The target is the ribonuclease VapC from Hyphomicrobiales: MIVIDTHILVWAMQDDPRLGAQARRVIDEITEKSRILISAITPWEIAMLVQKGRLALGDDVGRWIDSALALPGLDLAPIEPSIAVDSVRLPGAFHADPADRLIVATARHHRVPLMTADQAILGYGARGHLQVLSAD

The starting design is an 86-residue helical minibinder: MKSRRERNAELMSLRMDRMPPEDKRALRRLARRFGVTMLFVYRGLLDVMLRRGDEFRRSGRREYREFFREVLREMDRELRRHAAAR

A model of the two together, with the target as the first chain:
């Protein structure tokens, strides 16, 4: 089981070349044998990016999100109160926006790797604060 | 009352979760052939089944196996168009 961040989800569902071949193999293995978690903040991030013109889905954002959450092997991870609290108590130096902190706290709560291309999150993982998988 | 789109999405999700191993293998072969993720393939499958599900219901005579073979052929055409556009 793994958590994927917002961009990894979008890239996987749109066949975006920024998602590397190794990351694609991991996603396919996990969707077959386990579950991929996406934070409940990820739908909000997608909607904000579309509203701001920073992401184009080629579909209505609500429809796109509904379709993503209907796919086999994807589950929405709710923001439990403990996840919300942990997101502001993350150990070590980690300067990130609230959405990234909630996604990291979700992966820590479930004790599973987080797949991301975000260099700050990858660095945080390299310092031993969670397991990370690159987008390569 | 749920919308037609919402009801169809729920039905397609339930079928995708209970998909026969033969059908899952066919979808995996498509993903490997075109170098795309299974999530991309499942997204395309959902789109095709939502479009063709209404048509299948209206016809009233198609068996699921024939319907799924037609869906796979349409997905292959869509994936060929996608690959040509990359």
């Amino acid at each position: 089981m793994i958590v994927i961040d917002t961009h990894i989800l979008v890239w996987a569902m749109q066949d975006d070349p920024r998602l590397g071949a190794q990351a694609r193999r991991v996603i396919d293995e996990i969707t077959e044998k386990s579950r991929i978690l996406i934070s409940a903040i990820t739908p909000w991030e997608i909607a904000m990016l579309v509203q701001k013109g920073r992401l184009a889905l080629g579909d209505d954002v609500g429809r796109w999100i509904d379709s993503a959450l209907a796919l086999p092997g994807l589950d929405l991870a709710p923001i439990e109160p403990s996840i919300a609290v942990d997101s502001v108590r993350l150990p070590g130096a980690f300067h990130a926006d609230p959405a990234d902190r909630l996604i990291v706290a979700t992966a820590r709560h479930h004790r599973v790797p987080l797949m991301t291309a975000d260099q700050a999150i990858l660095g945080y993982g390299a310092r031993g604060h969670l397991q990370v998988l690159s987008a390569d | 009352m749920k919308s037609r789109r919402e009801r169809n999405a729920e039905l397609m999700s339930l079928r995708m979760d209970r998909m026969p191993p033969e059908d899952k293998r066919a979808l995996r072969r498509l993903a490997r052939r075109f170098g795309v993720t299974m999530l991309f393939v499942y997204r395309g499958l959902l789109d095709v089944m939502l479009r063709r599900g209404d048509e299948f219901r209206r016809s009233g005579r198609r068996e699921y196996r024939e319907f799924f073979r037609e869906v796979l052929r349409e997905m292959d055409r869509e994936l060929r168009r996608h690959a040509a556009a990359r």

The site is mostly helical. It offers nonpolar side chains (Met13, Ile27, Ala70, Leu71, Pro72, Leu74) alongside charged ones (Asp15, Arg24, Asp28, Glu32, Arg63, Asp66). The binder meets it with parts of all four helices and the loop leading into helix 3. Every structure here, and every gain, loss or tie, is a computed estimate, not a measurement. Substituted residues are always the binder's, and the residues they touch are the target's.

The first round changes threonine 37 to methionine, leucine 39 to lysine and phenylalanine 40 to methionine. Thr37 hydrogen-bonds to the backbone of Ala12 and rests on Arg24, Leu39 sits against Ile27, Leu71 and Leu74, and Phe40 covers Met13, Gln14 and Asp15. The variant scores far below the start, with no reliable pose. Putting a charged lysine on a nonpolar patch is a plausible cause, though it is not tested alone.

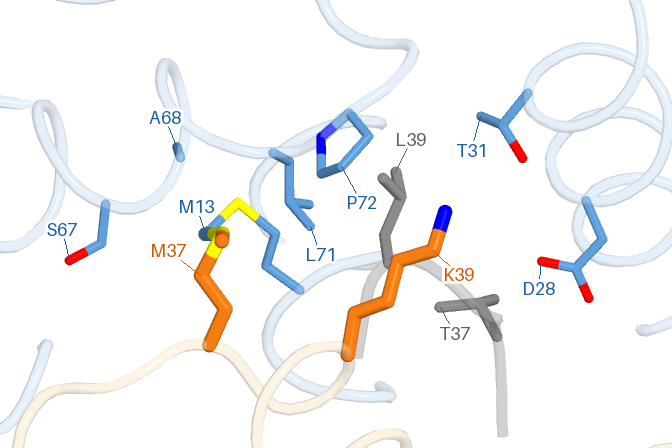
Leucine 39 to lysine and threonine 37 to methionine near target Met13, Asp28 and Leu71, with old side chains gray, new ones orange and target residues blue. In every panel, a dashed line is a polar contact in that particular model; the text counts only contacts that most of the models share.

Next come valine 36 to alanine, methionine 38 to phenylalanine and phenylalanine 40 to leucine. Val36 touches Asp15, Met38 lies against Asp28 and hydrogen-bonds to it through its own backbone, and Phe40 spans Met13 to Asp15. The set is computed to be highly unfavorable. Again the pose is uncertain, perhaps because reshaping several neighbors spoils a close fit.

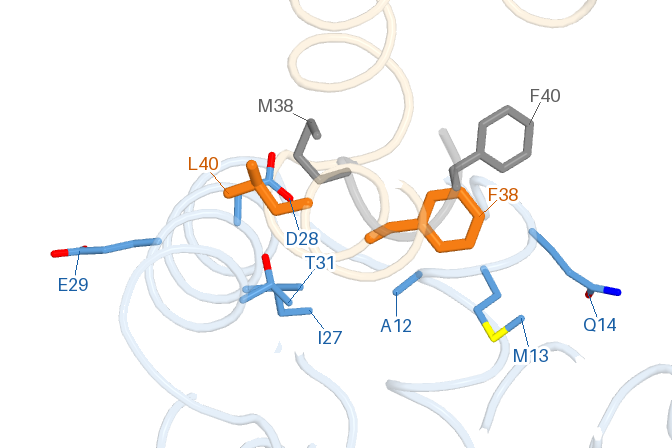
Methionine 38 to phenylalanine and phenylalanine 40 to leucine, overlaid on the earlier pose near target Met13, Gln14 and Asp28.

Round three changes arginine 5 to tyrosine, arginine 43 to glutamate and arginine 86 to glutamate. Arg5 lies against the like-charged Arg63, Arg43 touches Met13, and Arg86 forms a salt bridge with Asp15. Together they are predicted to diminish binding sharply. Tyr5 gains a hydrogen bond to Ser67 and Glu43 reaches Leu71, but Glu86 now faces Asp15 with the same charge. That repulsion probably contributes.

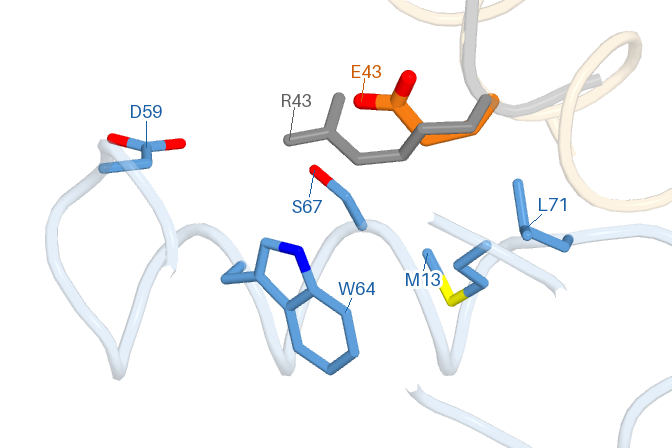
Arginine 43 to glutamate, with target Met13, Asp59, Trp64 and Leu71.

Round four changes phenylalanine 34 to tyrosine, at a helix 2 position with no steady target contact. It ranks higher than the start and becomes the working design. Tyr34 makes no steady contact either, and the binder's Thr37 loses its bond to Ala12, so the contacts do not explain the gain.

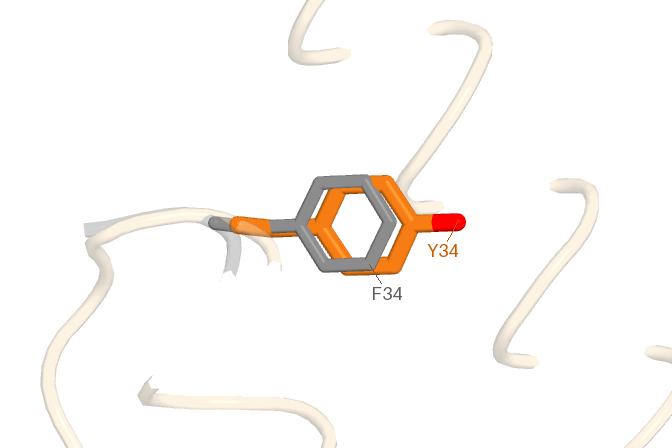
Phenylalanine 34 to tyrosine, with no target residue close enough to draw.

Arginine 4 to histidine, valine 36 to arginine and tyrosine 42 to phenylalanine follow. Arg4 forms a salt bridge with Asp66, Val36 touches Asp15, and Tyr42 rests on Pro72. The result scores far below the working design and has no dependable pose. Losing the charge pair or crowding the loop could be responsible.

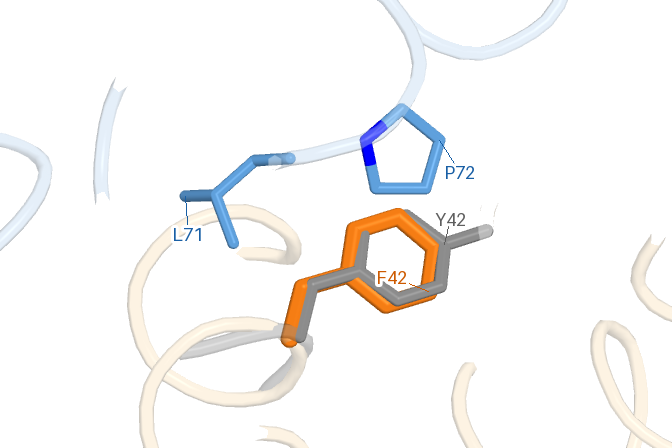
Tyrosine 42 to phenylalanine, with target Leu71 and Pro72.

Round six combines arginine 7 to threonine, tyrosine 42 to phenylalanine and arginine 43 to glutamine. Arg7 touches Arg63 and hydrogen-bonds to Ser67, Tyr42 meets Pro72, and Arg43 now hydrogen-bonds to the backbone of Met13. This variant ranks much lower. Phe42 and Gln43 keep those contacts, but Thr7 loses touch and the pose shifts, suggesting that threonine may be too short here.

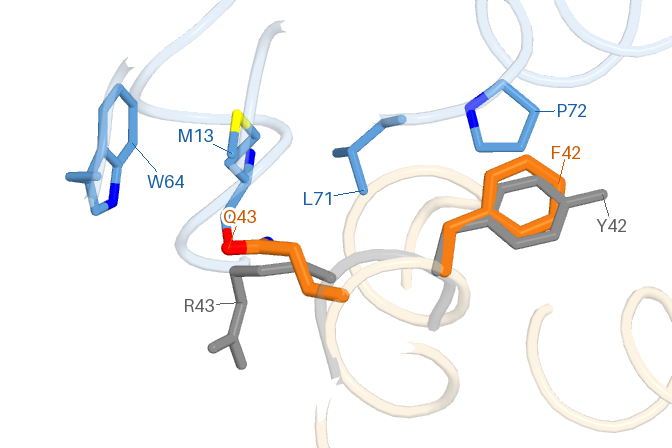
Arginine 43 to glutamine and tyrosine 42 to phenylalanine, with target Met13, Leu71 and Pro72.

Round seven brings arginine 4 to glutamate, methionine 38 to phenylalanine and tyrosine 42 to valine, at residues that meet Asp66, Asp28 and Pro72 respectively. A large drop in binding is predicted. Phe38 keeps the backbone bond to Asp28, and both it and Val42 touch Pro72. Glu4, however, gives up the salt bridge and lies near Asp60, a likely source of repulsion.

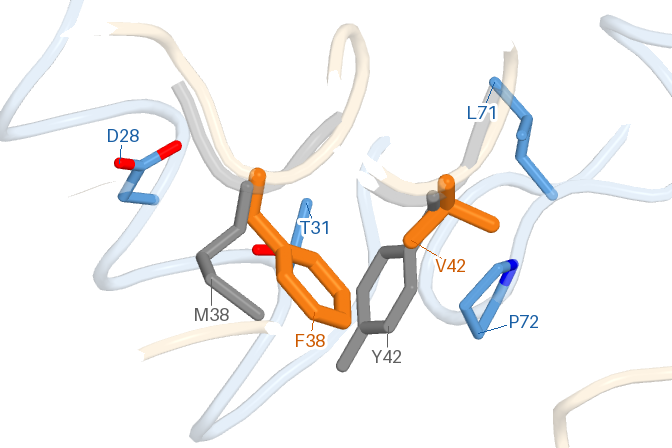
Methionine 38 to phenylalanine and tyrosine 42 to valine, with target Asp28, Thr31, Leu71 and Pro72.

The eighth round tries leucine 11 to asparagine, arginine 43 to alanine and histidine 82 to phenylalanine. Leu11 lies on Asp66 and Ala70, while Arg43 hydrogen-bonds to the Met13 backbone and His82 to Asp15. The combination is computed to be strongly unfavorable. Asn11 makes no steady contact, Ala43 touches only Leu71, and Phe82 meets Asp15 without a hydrogen bond. Any of these losses could matter.

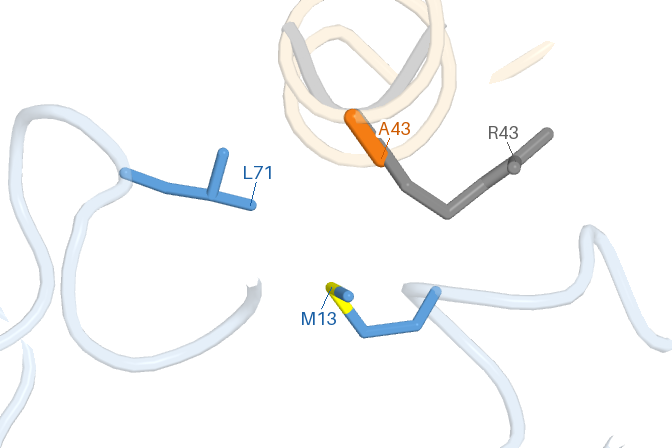
Arginine 43 to alanine, with target Met13 and Leu71.

Round nine isolates tyrosine 42 to phenylalanine, removing the hydroxyl from the ring on Pro72. It scores far below the working design. Phe42 still meets Pro72, while the binder's Leu39 leaves Leu74 and its Arg86 nears the like-charged Arg24. These small shifts do not readily explain so large a drop.

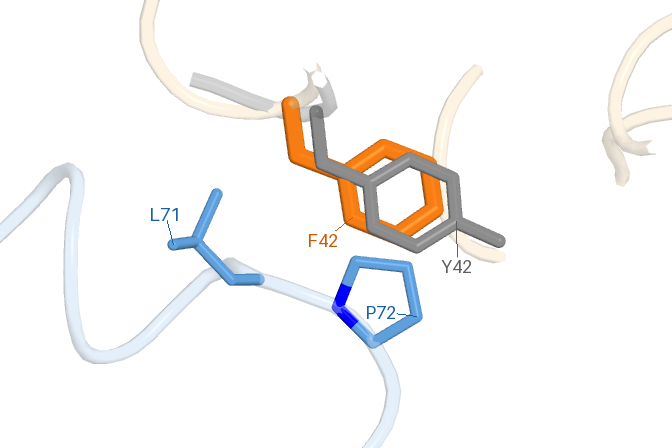
Tyrosine 42 to phenylalanine as a single substitution, with target Leu71 and Pro72.

Methionine 1 to serine then alters the binder's N-terminus, which has no steady target contact. The variant ranks lower. Ser1 also stays clear and the binder's Thr37 regains its bond to Ala12, leaving no evident cause at the interface.

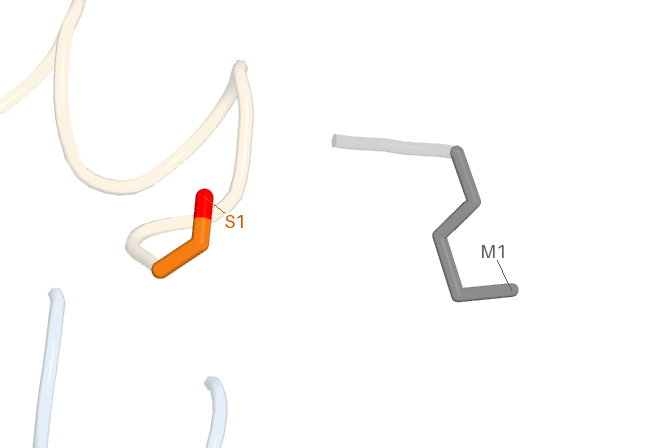
Methionine 1 to serine, with the old binder overlaid on the new pose and no target residue in range.

Round eleven joins arginine 15 to alanine, tyrosine 42 to phenylalanine and methionine 75 to valine. Of the old residues, only Tyr42 steadily touches the target, at Pro72. The trio is predicted to boost binding and is carried forward. Phe42 now meets Leu71 as well as Pro72, and helix 1 gains contacts with Arg63, Asp66 and Pro72. Ala15 and Val75 stay off the target. Since Phe42 alone fared poorly, one or both of them may change how the binder settles.

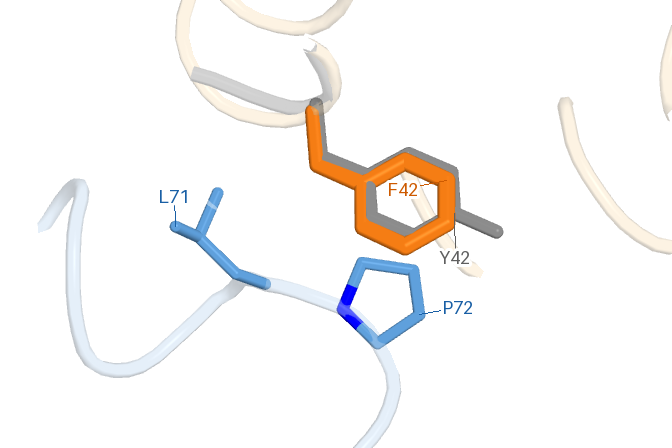
Tyrosine 42 to phenylalanine in the round eleven variant, with target Leu71 and Pro72.

Glycine 53 to glutamine comes next, at a helix 3 position without steady target contact. It scores above the working design and replaces it. Gln53 stays off the target, though the binder's Ala9 now touches Ala70. Glutamine suits a helix better than flexible glycine does, so the benefit may be a steadier fold.

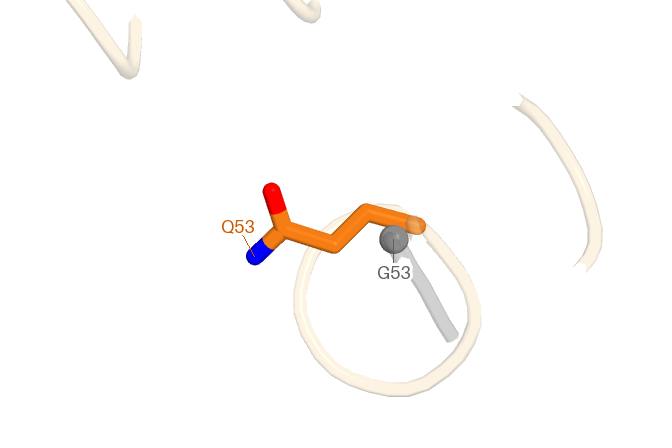
Glycine 53 to glutamine, with no target residue near enough to show.

Round thirteen changes glycine 35 to glutamine, in the loop that grazes Asp15 and Arg24. This is computed to be very unfavorable. The binder takes a different pose, with no steady contact from Gln35. Glycine can adopt backbone angles that other residues resist, and this turn may need them.

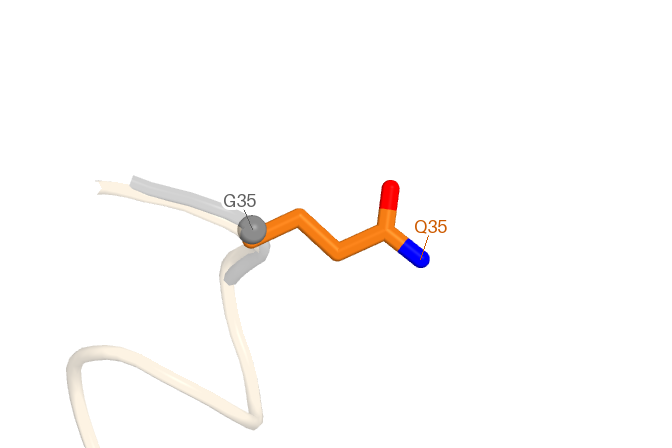
Glycine 35 to glutamine, with the old binder overlaid on the new pose and no target residue within range.

Arginine 28 to lysine alters the helix 2 residue lying against Glu32. The ranking is essentially unchanged, and arginine stays. Lys28 forms a salt bridge with Glu32 while the binder's Leu39 loses Thr31. Either positive side chain appears to serve.

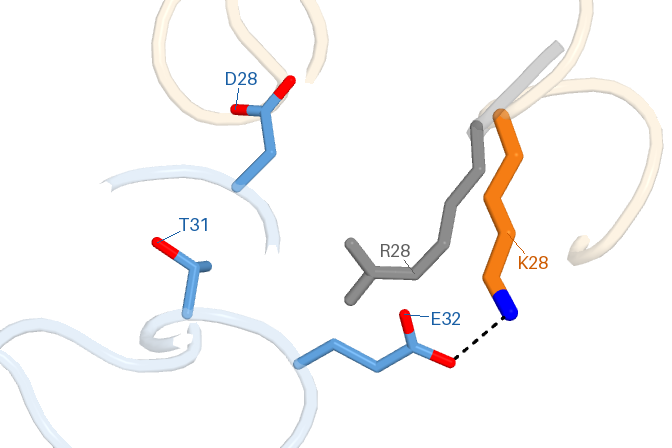
Arginine 28 to lysine, with target Asp28, Thr31 and Glu32.

Alanine 9 to methionine enlarges a side chain touching Ala70. It scores about level and is not kept. Met9 still meets Ala70, and the binder's Asn8 gains a hydrogen bond to the Asp66 backbone. There seems to be room for bulk here but little reward.

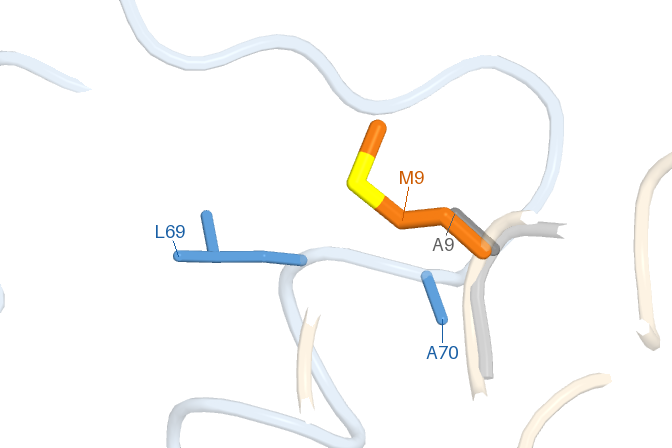
Alanine 9 to methionine, with target Leu69 and Ala70.

Phenylalanine 40 to methionine replaces the ring covering Met13, Gln14 and Asp15. Predicted binding barely moves, and phenylalanine is retained. Met40 touches only Asp15, but the binder's Phe42 gains Thr31 and its Leu46 gains Leu71, perhaps compensating. This tolerance points to the other substitutions as the trouble in round one, although the background differs.

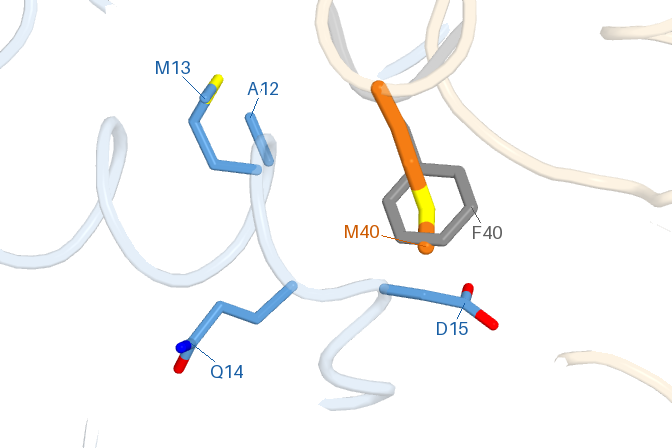
Phenylalanine 40 to methionine, with target Ala12, Met13, Gln14 and Asp15.

The best design comes from round twelve and ranks far higher than the start, with a confidently predicted interface. It carries Ala15, Tyr34, Phe42, Gln53 and Val75: MKSRRERNAELMSLAMDRMPPEDKRALRRLARRYGVTMLFVFRGLLDVMLRRQDEFRRSGRREYREFFREVLREVDRELRRHAAAR

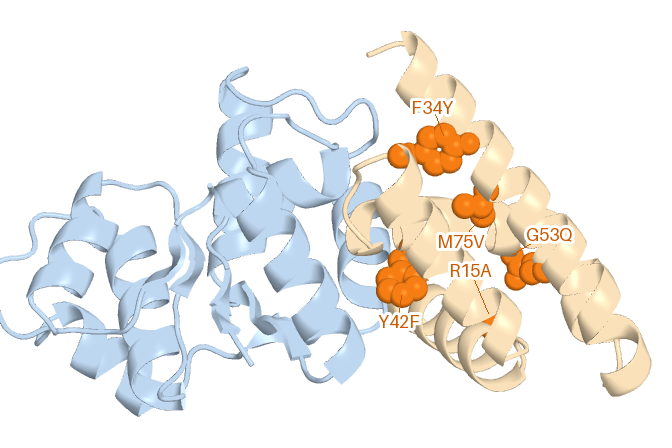
The final complex, with the target pale blue, the binder pale orange and side chains that differ from the start as orange spheres.

The predictions favor a nonpolar center on helix 3, with Leu39 against the target's Ile27 and Leu71, phenylalanine or methionine at 40, and an aromatic ring at 42 on the target's Pro72. Phenylalanine at 42 is favored only alongside the substitutions at 15 and 75. Around this center, the favored design pairs Arg4 with the target's Asp66, His82 and Arg86 with its Asp15, and a positive residue at 28 with its Glu32. It also keeps Val36, Thr37, Met38 and Arg43. Most of these positions were varied only in groups, so their individual importance is inferred.

The predictions argue against charge at 39, acidic residues at 4 or 86, and replacing the loop's Gly35. They do favor Tyr34 and Gln53, so positions with no steady target contact also deserve attention.